The target is the flagellar protein FliT, from Gammaproteobacteria.

Target sequence: MADTRHQLLDEALALTERMARLGDGDDWQAVIELEPQRRQLLQRAFATQLPVDEIMAERVRTILDLDKHLMALTVAARDRIAGDISRSSKGRAAANAYRAAGA

Starting binder sequence: MRLRRRIERLKREVDRLSGRDPERFMRVAREIIDLLEEAEEEGDEEIREEAEELLRRVLSRPEGVPPRDFILRILRDILRGR

The two are predicted to dock like this:
């Protein structure tokens, strides 16, 4: 059964899965480039007033779970960079940040 | 009724959503889906219709799902650090 809304959500899910894999591989530029496409698919899928059926709800649940994973990856990448700075030289990293921002 | 109280709370939370709190966004969206399914199981058509509309509002936001500004800000900071 090929409901257009189901197709749009399946495409959004596939993009979300791809974004998660790209994030696992640290290809954050590709993740940024894909997000607007996924957003358009979601907006189109919910643009009508047709009832949300069980298939749509399941697809949205899966997308939200993958988004939670993707957000965790972005935070972990940020924290990894911050931890590396702290480990190598906390004083030098802080001084550099002040000089870059201060003036 | 228990479902009525939940939908009214979720409506207020949706009104308070911003692109700067993605964890709250994700929790609220999930709770709306849970409520929709509970209303379906209990045959509460009024709550089901209200939950559907609320979910539509959340997922159709111009900011995206999850909130676009938060994810893009974090990713831009990472990319600039490279």
């Amino acid at each position: 059964m090929a409901d257009t809304r189901h197709q749009l959500l399946d495409e959004a899910l596939a993009l979300t899965e791809r974004m998660a894999r790209l994030g696992d591989g640290d290809d954050w530029q590709a993740v940024i480039e894909l997000e607007p496409q996924r957003r358009q698919l979601l907006q189109r899928a919910f643009a009508t007033q047709l009832p949300v059926d069980e298939i749509m709800a399941e697809r949205v649940r899966t997308i939200l779970d993958l988004d939670k994973h993707l957000m965790a990856l972005t935070v972990a990448a940020r924290d990894r960079i911050a931890g590396d700075i702290s480990r190598s030289s906390k004083g030098r990293a802080a001084a550099n940040a002040y000089r870059a921002a201060g003036a | 009724m228990r479902l009525r109280r939940r939908i009214e709370r979720l409506k207020r939370e949706v009104d308070r959503l911003s692109g700067r709190d993605p964890e709250r966004f994700m929790r609220v969206a999930r709770e709306i889906i849970d409520l929709l399914e509970e209303a379906e199981e209990e045959g509460d058509e009024e709550i089901r219709e209200e939950a559907e509309e609320l979910l539509r509002r959340v997922l159709s936001r111009p900011e995206g799902v999850p909130p676009r500004d938060f994810i893009l800000r974090i990713l831009r900071d990472i990319l600039r650090g490279r």

All structures and binding outcomes here are computer predictions, not measurements.

Q: Does predicted binding get better or worse when the binder changes from L to M at position 59 and V to F at position 65?

A: Better, most likely, and this variant becomes the incumbent. In helix 3, M59 keeps leucine's contacts with target F46 and V60 and adds L42. In the following loop, valine only grazes the target, whereas F65 rests against target R38, L42, L64 and D67. Fuller hydrophobic packing may explain the gain, though neither change is tested alone.

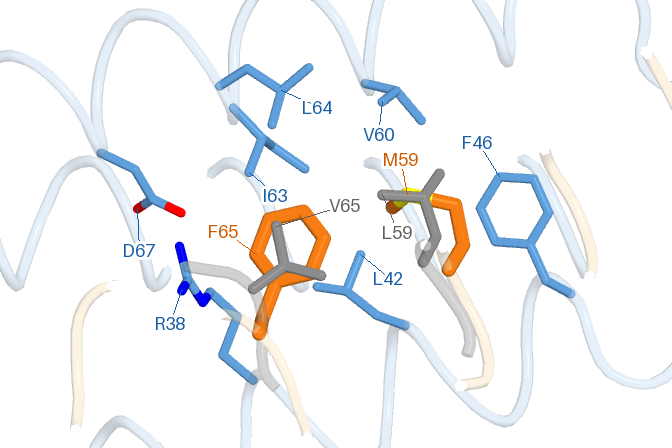
V to F at 65 and L to M at 59, with old side chains gray, new ones orange, and target residues including L42, F46 and L64 blue. These views use one predicted model apiece and draw its polar contacts as dashes; the text follows the consensus of the predictions, so the two can differ.

Q: Going by the predictions, would I regret ordering R to M at position 61 with F to D at position 70?

A: Probably; predicted binding gets worse. Binder loop residue 61 keeps its backbone hydrogen bond to target Q43. In helix 4, however, F70 covers target M71 and V75, while D70 finds no lasting partner, and binder R68 loses its salt bridge to target E35. A short, charged side chain seems ill suited to that greasy patch.

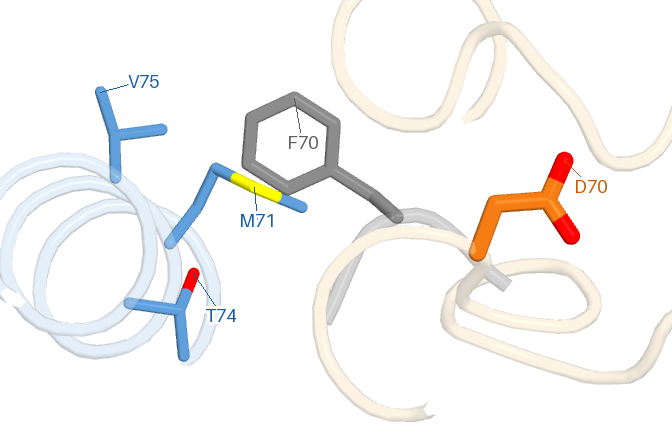
F to D at 70, beside target M71, T74 and V75.

Q: Does combining E to S at position 52, M to L at position 59 and F to V at position 65 improve predicted binding?

A: No, it's roughly neutral, so the incumbent stays. In helix 3, S52 preserves the hydrogen bond to target V52's backbone but leaves P51. The other changes undo the first trial and give up some packing. The contacts don't explain why that costs so little here.

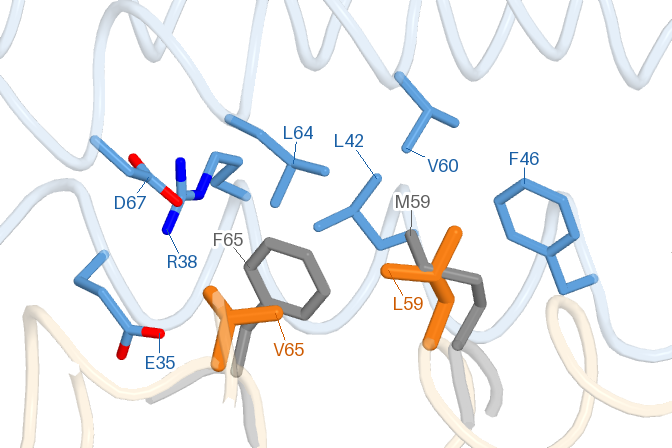
F to V at 65 and M to L at 59, near target L42, F46 and V60.

Q: Is modelled binding better after P to V at position 62 and F to V at position 65, or not?

A: Not better; it's far worse. Binder P62 makes a backbone hydrogen bond to target R39 that V62 lacks, and V65 merely skims the surface. Since valine at 65 is tolerated in the previous trial, losing proline's rigidity may be what unsettles this loop.

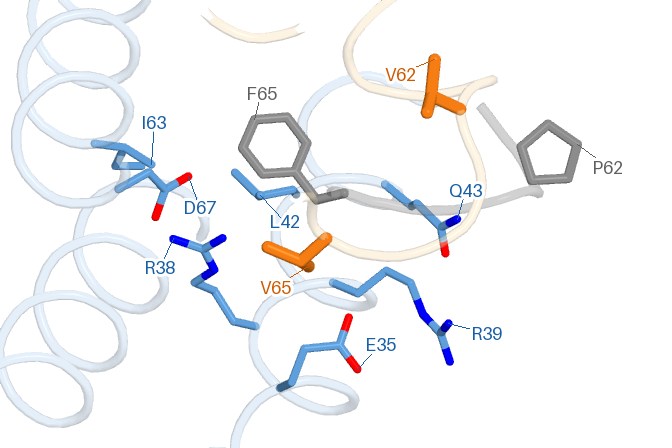
F to V at 65 and P to V at 62, near target R38, R39 and L42.

Q: True or false: with E to Q at position 37 and R to W at position 56, the binder is predicted to hold less tightly than the incumbent.

A: True, the predicted hold is weaker. In helix 2, neutral Q37 cannot maintain glutamate's salt bridge to target R61. In helix 3, W56 still hydrogen-bonds to target L50's backbone and touches Q49, but loses arginine's contact with target F46. Either loss could matter.

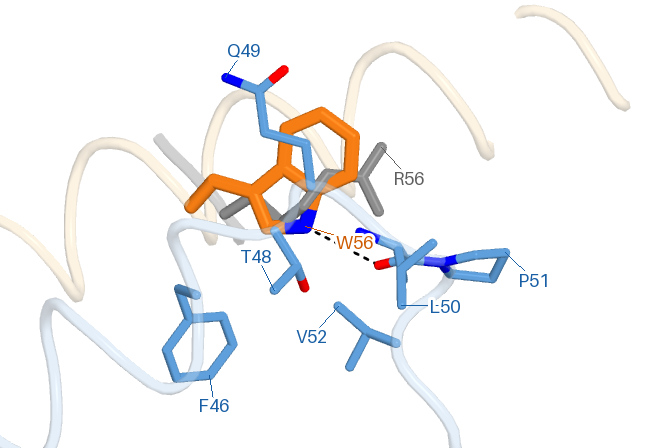
R to W at 56, beside target F46, Q49 and L50.

Q: Can you tell me whether predicted binding gets worse or better with E to D at both positions 37 and 52?

A: Most likely neither, and the incumbent stands. Binder D37 still pairs with target R61, while binder D52 keeps the contacts with target P51 and V52, including the backbone hydrogen bond. Both sites appear to accept a shorter side chain of the same charge.

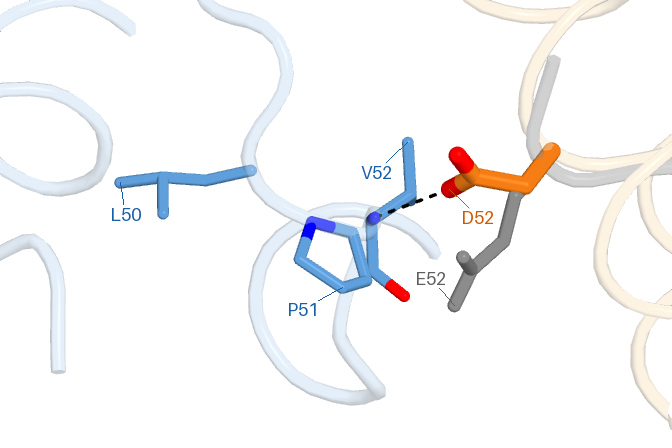
E to D at 52, beside target L50, P51 and V52.

Q: Would I expect to regret ordering D to R at position 34, F to V at position 65 and F to D at position 70?

A: Probably; predicted binding is far worse, and the variant has no reliable placement on the target. In the incumbent, D34 in helix 2 forms a salt bridge with target R61, so arginine would bring like charges together. Removing both phenylalanines presumably strips away hydrophobic support as well.

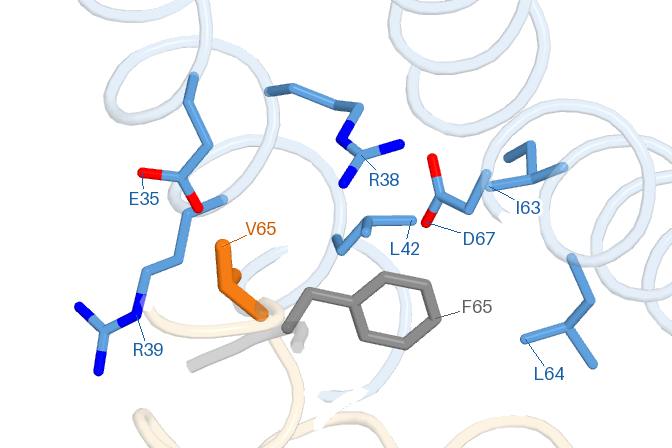
F to V at 65, overlaid on the incumbent's pose near target R38, L42 and L64.

Q: Does D to W at position 34, together with L to N at position 75, improve computed binding?

A: No, it comes out worse. Binder W34 gives up the salt bridge to target R61 without settling against anything else. In helix 4, N75 still meets target W28 and I32, but a polar amide is probably a poorer partner than leucine for those nonpolar side chains.

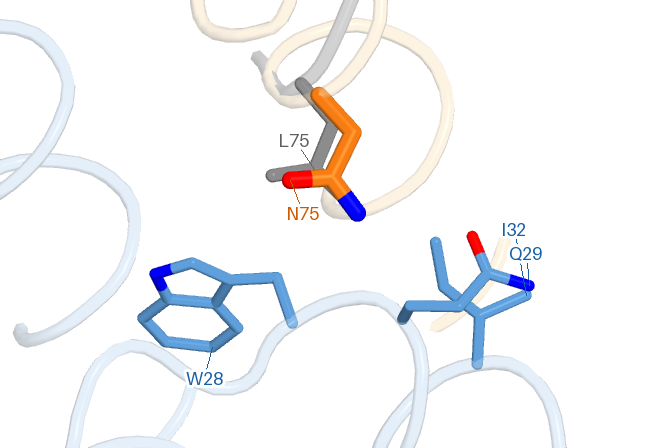
L to N at 75, beside target W28, Q29 and I32.

Q: Is predicted binding better after E to V at position 23, M to S at position 59 and P to W at position 67, or not?

A: No, it's much worse, and the modelled complex is too uncertain to read. In the incumbent, E23 in helix 2 has no stable partner, M59 fills the patch around target F46, and P67 in helix 4 lies against target D67 and M71. Serine could leave a hollow and tryptophan could crowd its neighbours, but both are guesses.

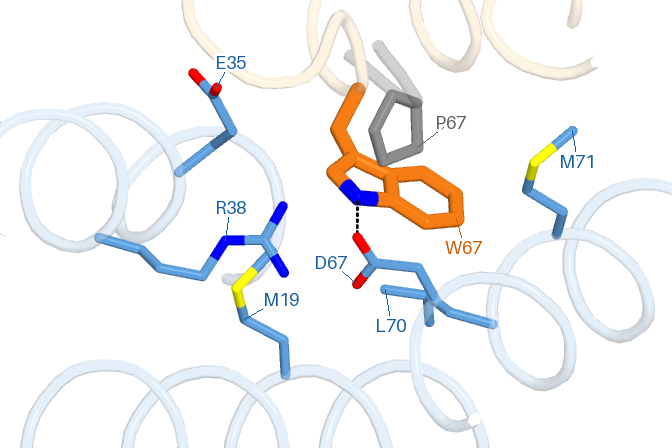
P to W at 67, near target D67, L70 and M71.

Q: True or false: M to P at position 59 with P to V at position 62 weakens predicted binding.

A: True, and by a lot, with no dependable bound arrangement. Proline lacks the backbone hydrogen a helix relies on, so it may distort helix 3 where M59 meets target L42, F46 and V60. Meanwhile, the loop loses the proline whose backbone bonds to target R39, as in the fourth trial.

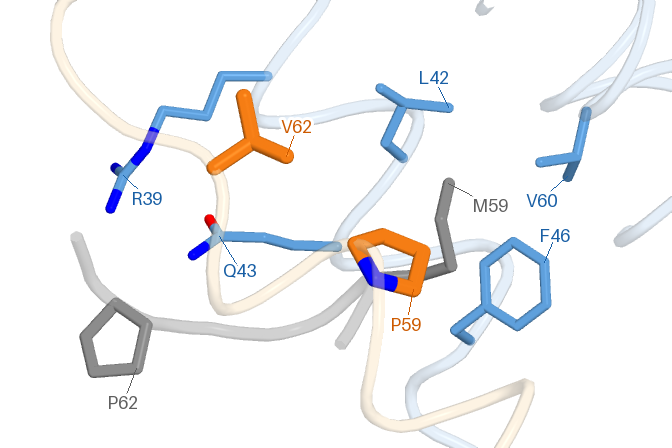
M to P at 59 and P to V at 62, overlaid on the incumbent's pose near target R39, L42 and F46.

Q: Should we expect better or worse binding from G to E at position 64 and I to Y at position 74?

A: Far worse, most likely. Binder G64 brushes target R39, while E64 makes no consistent contact. In helix 4, Y74 keeps isoleucine's contacts with target T74 and R78 and adds V75, yet distant contacts with target F46 and V52 slip away. Perhaps the loop needs glycine's flexibility, or the bulky tyrosine tilts the binder.

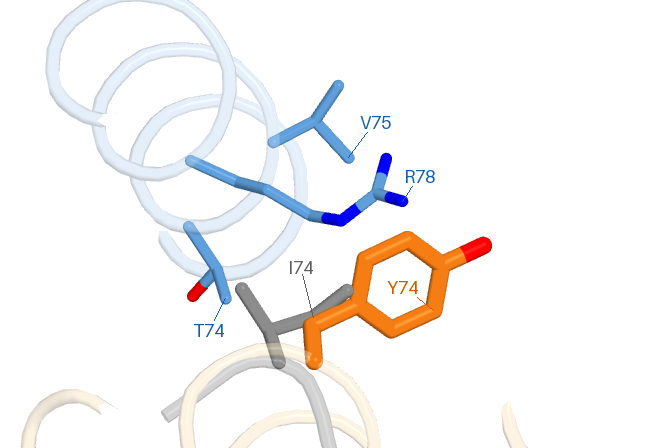
I to Y at 74, beside target T74, V75 and R78.

Q: On predicted binding, is M to L at position 59 with R to T at position 61 an order I'd regret?

A: Probably; the prediction is far worse and yields no trustworthy complex. Leucine at 59 already sits against target F46 and V60 in earlier designs, so suspicion leans toward binder T61. That position bonds to target Q43 through its backbone, even as methionine, and threonine's branching close to the backbone might disfavor the required loop shape.

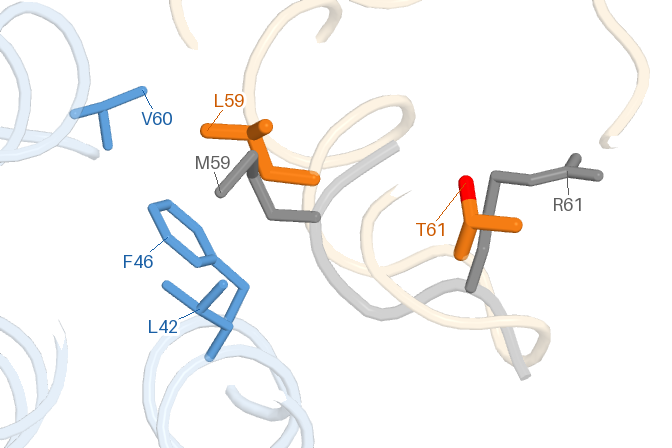
M to L at 59 and R to T at 61, overlaid on the incumbent's pose near target L42, F46 and V60.

Q: Does F to V at position 65 plus F to D at position 70 improve modelled binding?

A: No, it gets worse. Binder V65 touches target L42 and makes a backbone hydrogen bond to R38, but no longer reaches L64 or D67. Binder D70 again abandons target M71 and V75. The seventh trial differs only by also having D to R at position 34, and its larger drop suggests that the charge reversal does harm of its own.

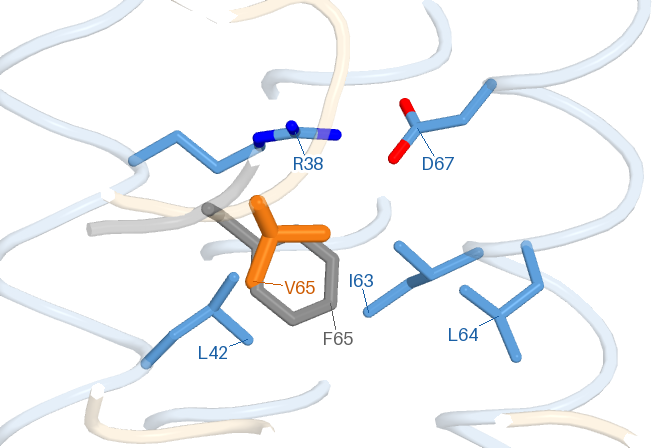
F to V at 65, near target R38, L42, L64 and D67.

Q: Is binding expected to be better after L to V at position 36 and R to N at position 56, or not?

A: It's expected to be worse. In helix 2, V36 hardly reaches target V52, which leucine leans on. Binder N56 stays against target F46 and Q49, but its hydrogen bond goes to Q49 instead of the L50 backbone. Both replacements may be too short to engage this target loop well.

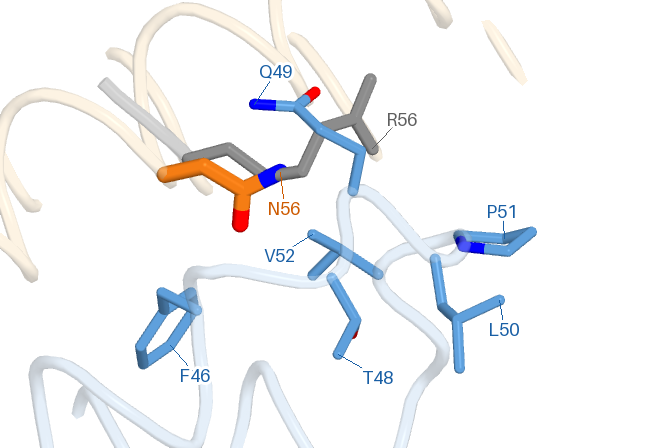
R to N at 56, beside target F46, Q49 and L50.

Q: True or false: A to Y at position 29 with S to N at position 60 gives a looser predicted hold than the incumbent's.

A: True, much looser, and no convincing bound structure emerges. The incumbent's A29, in helix 2, sits against target L64, while its S60, in helix 3, lightly touches target Q43. A tyrosine ring may not fit where a methyl group does, although asparagine could share the blame.

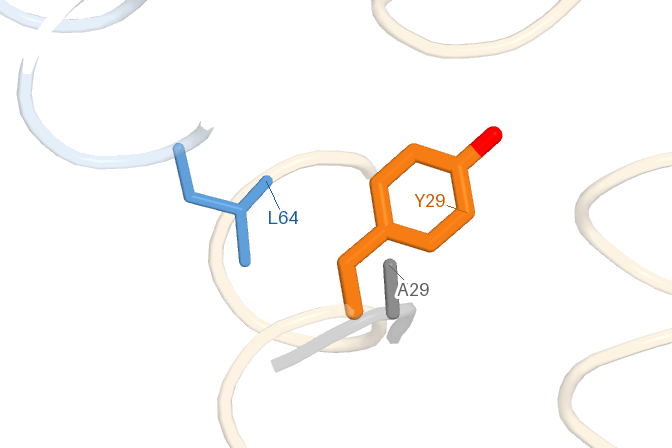
A to Y at 29, beside target L64.

Q: Which way does predicted binding go with M to L at position 26 and I to T at position 74?

A: It most likely improves, and both changes enter the incumbent. In helix 2, L26 keeps methionine's contacts with target D67 and K68 but not L64 or M71. Binder T74 meets target T74 and R78, just as isoleucine does. These local contacts don't explain the gain. A small shift in seating might, since binder E23, R68 and F70 now reach target M71, I32 and T74, respectively.

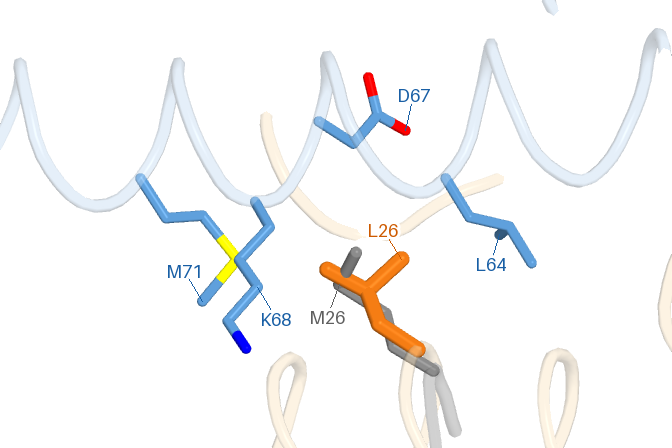
M to L at 26, near target L64, D67, K68 and M71.

Q: Would the predictions make me regret ordering R to L at position 30, R to G at position 68 and L to A at position 75?

A: No, predicted binding improves, and this becomes the incumbent. In helix 2, L30 trades a salt bridge with target D65 for packing against target R61 and L64. In helix 4, G68 surrenders arginine's packing with target I32 and E35, while binder D69 gains a salt bridge to target R39. Binder A75 keeps target W28 and picks up I32, leaving T74, A77 and R78. Removing positive charges near target R39 and R61 may help, but no single change can take the credit.

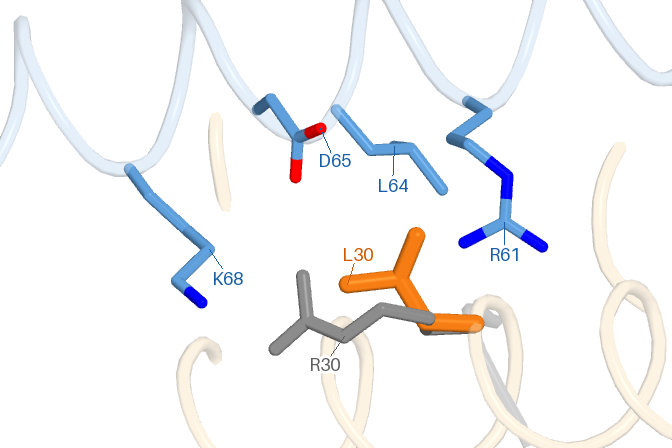
R to L at 30, near target R61, L64 and D65.

Q: Is computed binding better after E to N at position 23 and L to K at position 55, or not?

A: No, it's far worse. Binder residue 23 only grazes target M71 either way. In helix 3, L55 rests on target A57, whereas K55 lies against target V52. Placing a charge in these nonpolar surroundings is the more plausible cost.

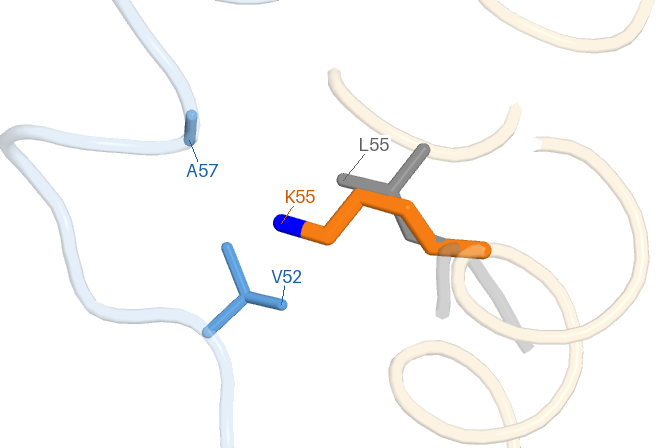
L to K at 55, beside target V52 and A57.

Q: True or false: L to E at position 30, F to V at position 65 and G to L at position 68 together weaken predicted binding.

A: True, greatly so, and the incumbent stays. Binder E30 replaces leucine's packing with a negative charge near target D65, and binder V65 loses the ring's contacts with target R39, L42 and L64. Binder L68 does settle against target E35, R38 and R39, but binder D69 now lies near the similarly charged target E35. Repulsion and lost packing probably outweigh the added contacts.

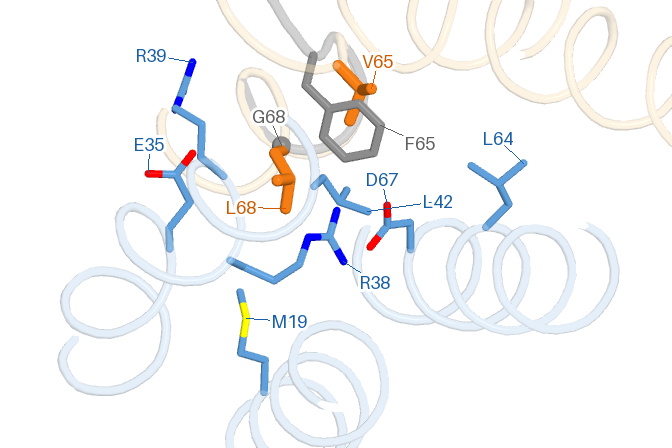
F to V at 65 and G to L at 68, near target E35, R38, R39 and L42.

The best design overall is predicted to bind far better than the start. It carries M to L at position 26, R to L at 30, L to M at 59, V to F at 65, R to G at 68, I to T at 74 and L to A at 75.

Final binder sequence: MRLRRRIERLKREVDRLSGRDPERFLRVALEIIDLLEEAEEEGDEEIREEAEELLRRVMSRPEGFPPGDFILRTARDILRGR

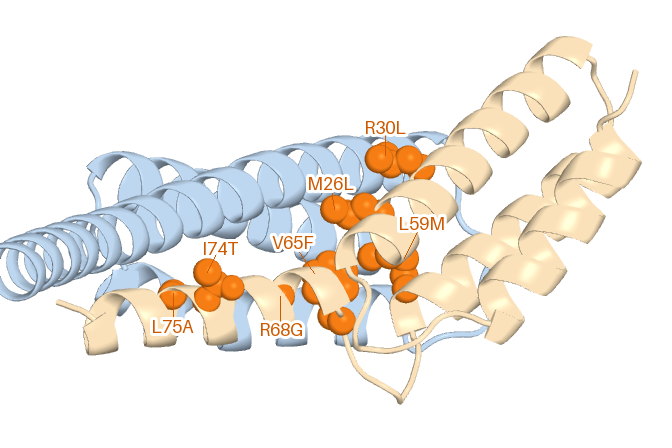
The whole final complex, with the target pale blue, the binder pale orange and side chains that differ from the start as orange spheres.

Against FliT, the predictions favor a hydrophobic core with well-matched charges around it. Binder L26, L30 and I33 cover the target helix running through V60, L64 and M71. Binder L55, M59 and F65 supply nonpolar surface around target A57, F46 and L42, although leucine at 59 and valine at 65 are tolerated in one combination. Binder F70 and I71 cover target M71, and binder A75, I78 and L79 gather around target W28. Acidic side chains at binder positions 34 and 37 suit target R61, binder D69 pairs with target R39, and a long arginine at binder position 56 reaches the target loop at Q49.

The predictions also favor keeping binder positions 29 and 68 small and preserving the loop's P62 and G64. They disfavor charges at binder positions 55 and 70, like charges facing target R61 or D65, and serine or proline at binder position 59. Because the changes come in groups, these preferences are inferences, but they point toward side chains that match the available space and charge, with extra bulk only where there is room for it.